A minibinder against an Agathobacter adenosylcobinamide kinase

The surface covered by the binder was mostly helical, a patch of aliphatic and aromatic side chains bordered by charged and polar ones. It belongs to the bifunctional adenosylcobinamide kinase/adenosylcobinamide-phosphate guanylyltransferase of Agathobacter. All structures and binding outcomes described here were predicted from models of the complex, and none was measured.

Target sequence: MELYIGGFAQGKLEYVTNKYNCAKVYDGKSYKNLIQNVENKMITEKIVILDHFNDIIRNLFESELENAVCNAERLTEWLICSEEKYKYKLVIISDEIGCGIVPMEKLERGYRECCGRMLIKLADRADIVERIVCGLPQKIK

Starting binder, 64 residues: SGHELSDFWIALISGLLPADEAERRLRRLEREVLAAGDADSPRGRSQHQIVRDAYAKIARMRRQ

A model of the two together, with the target as the first chain:
Amino acid sequence: MELYIGGFAQGKLEYVTNKYNCAKVYDGKSYKNLIQNVENKMITEKIVILDHFNDIIRNLFESELENAVCNAERLTEWLICSEEKYKYKLVIISDEIGCGIVPMEKLERGYRECCGRMLIKLADRADIVERIVCGLPQKIK
Amino acid sequence: SGHELSDFWIALISGLLPADEAERRLRRLEREVLAAGDADSPRGRSQHQIVRDAYAKIARMRRQ
């Protein structure tokens, strides 16, 4: 699995789609479309790109705050394991959440912390980790 | 197996399963977890916790 991170509007998706031009792209705001297609065995592409992974975590916090961390951990592990089980390369793109001013709201602080924890987990399991700055890659792993 | 239980949990929290279908699948998966007989191992404890969490989630779905 590969992980690409960076700030808002740094050209992450464009960089990754130029690297992998035959990939299927899913968005984190509609992540259940990916889950549905995986479980129904409808993924035919060799490479699956999941953009805005941070928006998945936000969705879990907005839908069920009490269980959001547990659900994020289980979903992240499922995504990592799905690559081998369903035989595609998974490429995850995420905004870096946690830089800048700390939010006042408890939900936003929990979301921010959870994003950081999940990105650490993804980076540990990834074969490649790159940070995209102004459209240019910085190799971390 | 553990993969089937994880797939089930993800489908459940993603809103992809009606409560009655979710319960039928969960009862089958629960029987498989019990048949493995490893409740005291880290893997078995995790699987039993997922089963308990899933029953609680289904109960919440039915109360809405």

The binder's first helix lay across target I35, L75 and W78, and the loop after it reached target I35 and Q36. Its third helix formed salt bridges with target E64 and R74. Each step made one or two replacements in the current lead and was judged against that lead.

The first step, A11Q, was disfavored by the calculation. In the first helix, binder A11 had only grazed target E39, and with glutamine there the complex could not be modeled with confidence. The longer side chain may have lacked room.

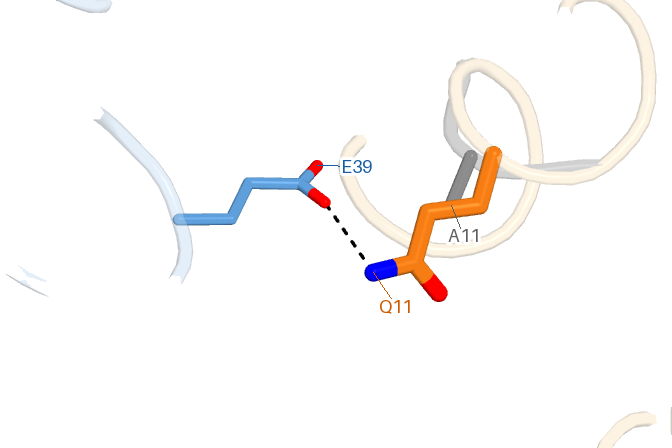
A11Q near target E39, with the old side chain gray, the new one orange and the target blue. Only one of the repeated predictions is pictured each time, with dashes for its possible hydrogen bonds; the discussion ignores those that don't recur across predictions.

S6M and P18T together were expected to enhance affinity. In the first helix, binder S6 had scarcely reached target W78, whereas methionine rested against both W78 and R74. Loop position 18 made no lasting contact with either side chain, but binder R25, in the second helix, gained a salt bridge to target E39. Neither replacement could take the credit alone, and both entered the current lead.

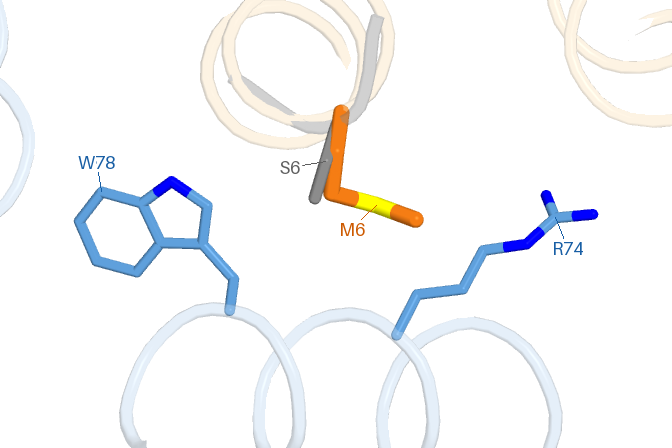
S6M with target R74 and W78.

L26A left predicted affinity about the same and was not kept. Neither leucine nor alanine at this second-helix position engaged the target consistently, which fits the neutral result.

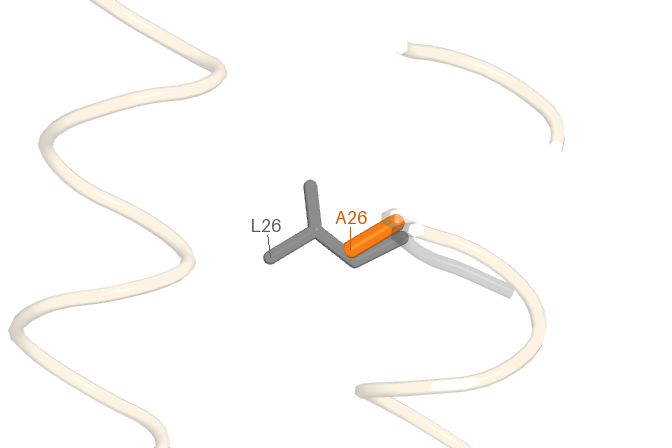
L26A, with no target residue close enough to be drawn.

I10P also made little difference to the calculation. Proline met target I35, L75 and W78, as isoleucine had. Binder S14 gained contact with target Y31 but lost its backbone hydrogen bond to K32, and binder L16 left target I35. Proline often strains a helix, yet its nonpolar ring apparently served this patch adequately. The lead retained I10.

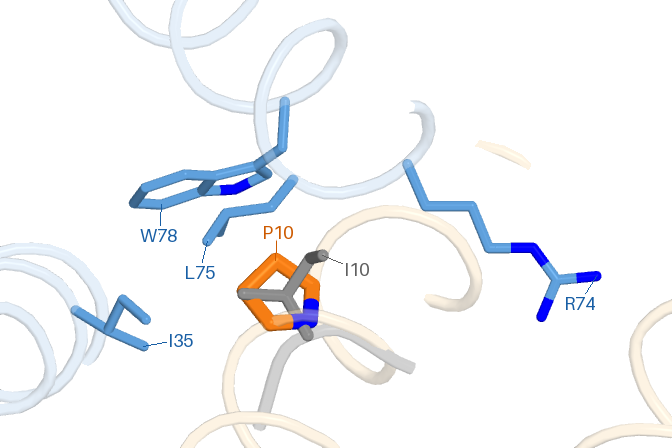
I10P among target I35, R74, L75 and W78.

K57E was expected to reduce affinity. Binder K57, in the third helix, had formed a salt bridge with target E64. Glutamate put a negative charge beside that acid, probably turning attraction into repulsion.

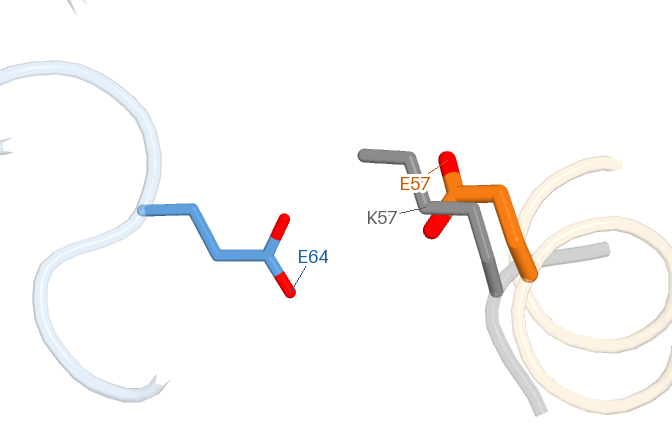
K57E facing target E64.

The calculation disfavored K57H at the same position. Histidine, shorter than lysine and mostly uncharged at neutral pH, only brushed target E64. Taken with the previous step, this suggested that the salt bridge itself was valuable and that avoiding repulsion was not enough. K57 stayed.

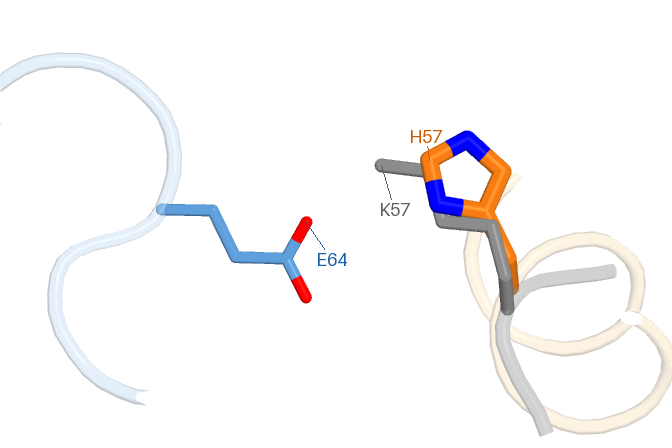
K57H facing target E64.

With Q49Y, predicted affinity fell. Glutamine and tyrosine at this third-helix position both made only marginal contact with target R74, so the contacts did not explain the loss. The replacement was dropped.

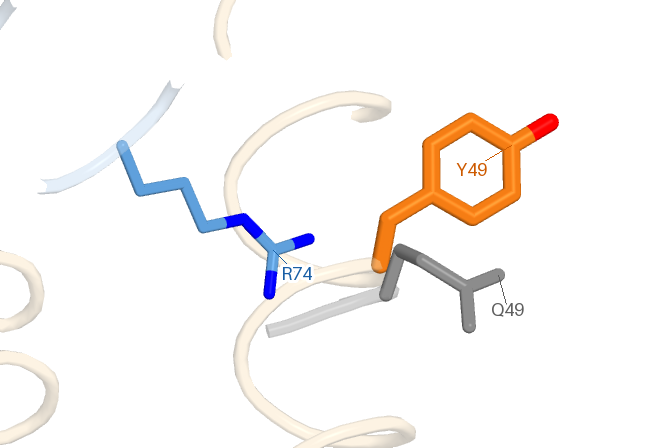
Q49Y near target R74.

D7E combined with D53F was strongly disfavored, and no reliable complex emerged. In the first helix, binder D7 had hydrogen-bonded to target W78 and Y86 and paired with K85, while binder D53 in the third helix had paired with target R74. Glutamate kept the charge but may have reached too far, and phenylalanine could not form a salt bridge. Either or both could have been responsible.

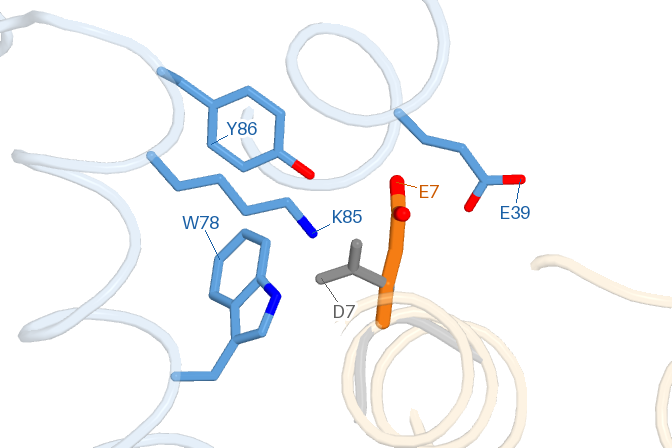
D7E, laid onto the earlier design's pose, with target E39, W78, K85 and Y86.

M6E was neither favored nor disfavored. Glutamate gave up methionine's packing against target R74 and only skimmed W78, while binder S14 gained a hydrogen bond and packing with target Y31. These changes may have offset each other, or methionine's contacts may have mattered little. The lead kept M6.

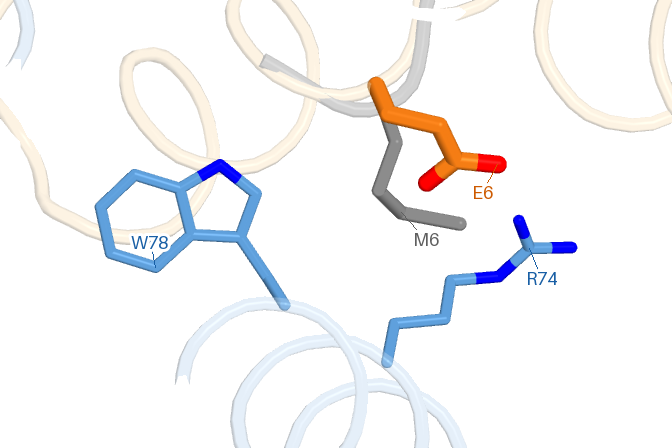
M6E with target R74 and W78.

Together, I10D and L16D were expected to reduce affinity sharply. Binder I10 had sat against target I35, L75 and W78, and binder L16, in the loop, against I35 and Q36. With both aspartates, the model found no dependable binding arrangement. Burying charges against a largely nonpolar surface is costly, a likely explanation, though this step could not apportion the loss.

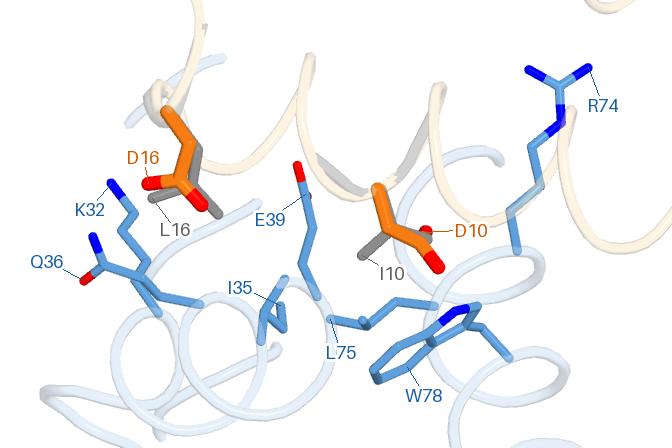
I10D and L16D, laid onto the earlier design's pose, with target K32, I35, Q36, E39, R74, L75 and W78.

The calculation strongly disfavored D7E paired with W9Q, again leaving the binder's placement uncertain. The pair altered the acid that had met target W78, K85 and Y86, and removed the first-helix ring that had leaned on target R74. D7E had now appeared in two heavily disfavored pairs, which cast suspicion on it, but it had not been tested alone.

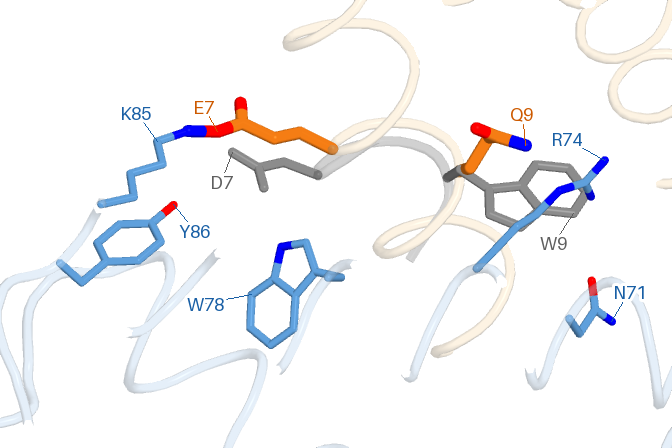
D7E and W9Q with target N71, R74, W78, K85 and Y86.

S14A was expected to enhance affinity. Near the end of the first helix, serine had touched target K32 and made a backbone hydrogen bond to it. Alanine lost that bond but nestled against both Y31 and K32, and binder L16 also came into contact with K32. A methyl group plausibly suited the tyrosine ring and lysine's hydrocarbon stem, and alanine favors helices as well. This variant became the current lead.

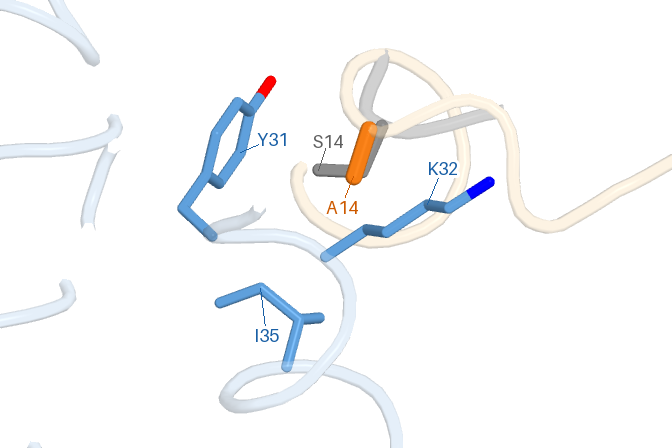
S14A with target Y31, K32 and I35.

I13L was disfavored and set aside. In the first helix, isoleucine had rested on target N71, and leucine reached L60 as well. However, binder A14 exchanged target Y31 for I35, and binder L16 lost target K32. The differently branched side chain may have shifted its neighbors at a cost greater than the added contact was worth.

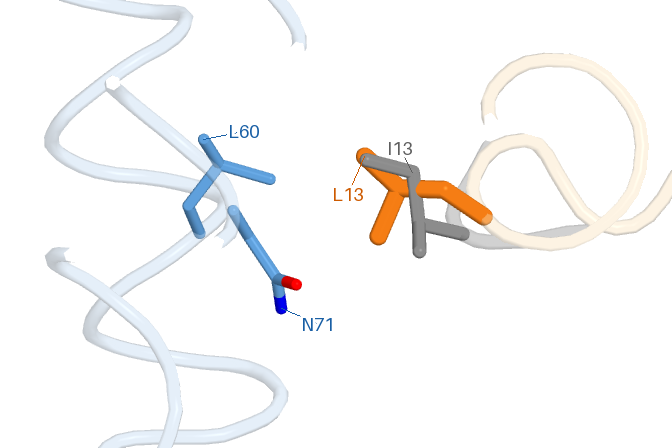
I13L with target L60 and N71.

A large drop in predicted affinity followed L16Q. Binder L16 had covered target K32, I35 and Q36, and the glutamine variant could not be placed confidently. Since this replacement stood alone and carried no charge, it suggested that the position needed nonpolar bulk, consistent with the earlier pair containing L16D.

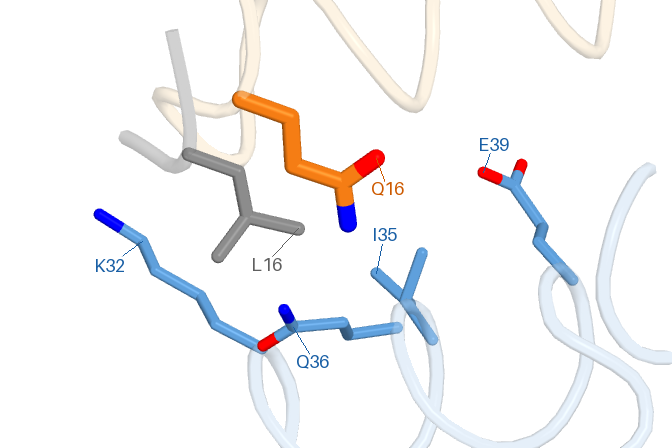
L16Q with target K32, I35, Q36 and E39.

R60K left predicted affinity essentially unchanged. Binder R60, in the third helix, had paired with target E64, and lysine paired with E66 instead. This acidic stretch seemed to accommodate either positive side chain. R60 remained in the lead.

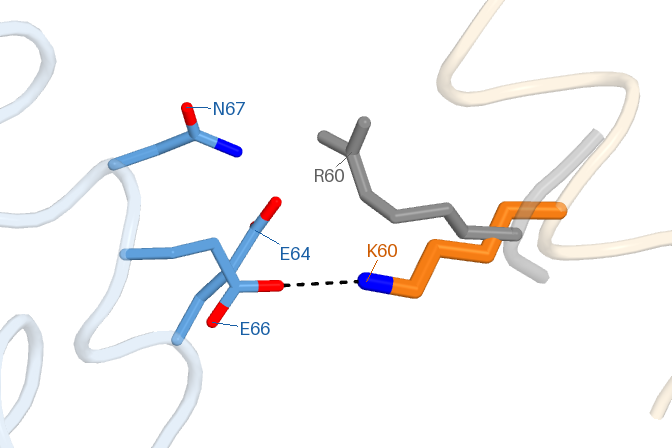
R60K with target E64, E66 and N67.

W9F was favored by the calculation and carried forward. Tryptophan had lain against target R74, whereas phenylalanine contacted both R74 and N71, and binder I10 now reached R74 too. The smaller ring probably let the first helix settle more closely while keeping an aromatic face beside the arginine.

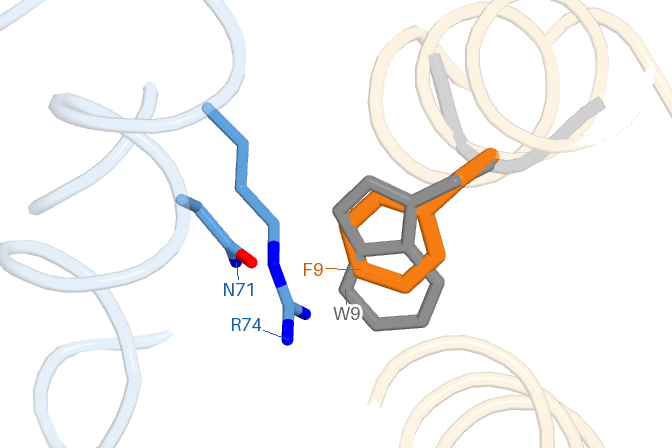
W9F with target N71 and R74.

The resulting design was the best overall. It carried S6M, W9F, S14A and P18T, had a confidently modeled interface, and was strongly favored over the starting binder.

Final binder: SGHELMDFFIALIAGLLTADEAERRLRRLEREVLAAGDADSPRGRSQHQIVRDAYAKIARMRRQ

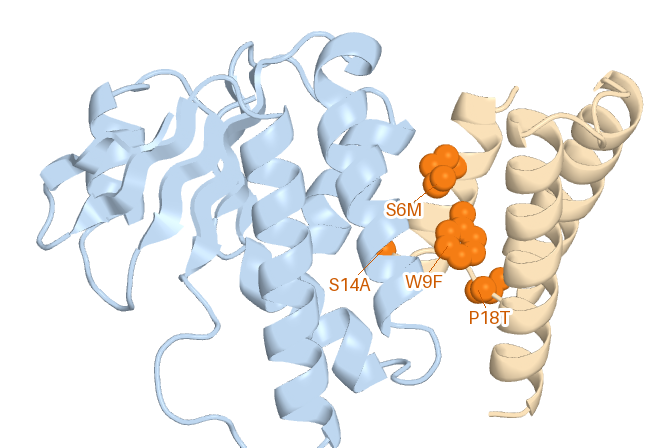
The final complex, with the target pale blue, the binder pale orange and side chains that differ from the start as orange spheres.

The predictions favored a closely fitted nonpolar face on the binder's first helix and the following loop. Its clearest requirement was at binder position 16, where leucine covered target K32, I35 and Q36 and glutamine was heavily disfavored. Position 10 met target I35, L75 and W78 with isoleucine, though proline was tolerated. Smaller side chains were preferred nearby: phenylalanine over tryptophan at 9, against target N71 and R74, and alanine over serine at 14, against target Y31 and K32. Isoleucine was preferred to leucine at 13, and alanine to glutamine at 11. Positions 6 and 26 were more permissive.

Around that face, the predictions favored complementary charge. Binder position 57 did best with lysine opposite target E64, while position 60 accepted arginine or lysine. The final model also kept binder D7 with target W78, K85 and Y86, binder D53 with target R74, and binder R25 with target E39, although their separate contributions were not established. The calculations argued against polar replacements at 16, an acid or histidine at 57 and tyrosine at 49, and, less conclusively, against a charge at 10 or changes to the aspartates at 7 and 53.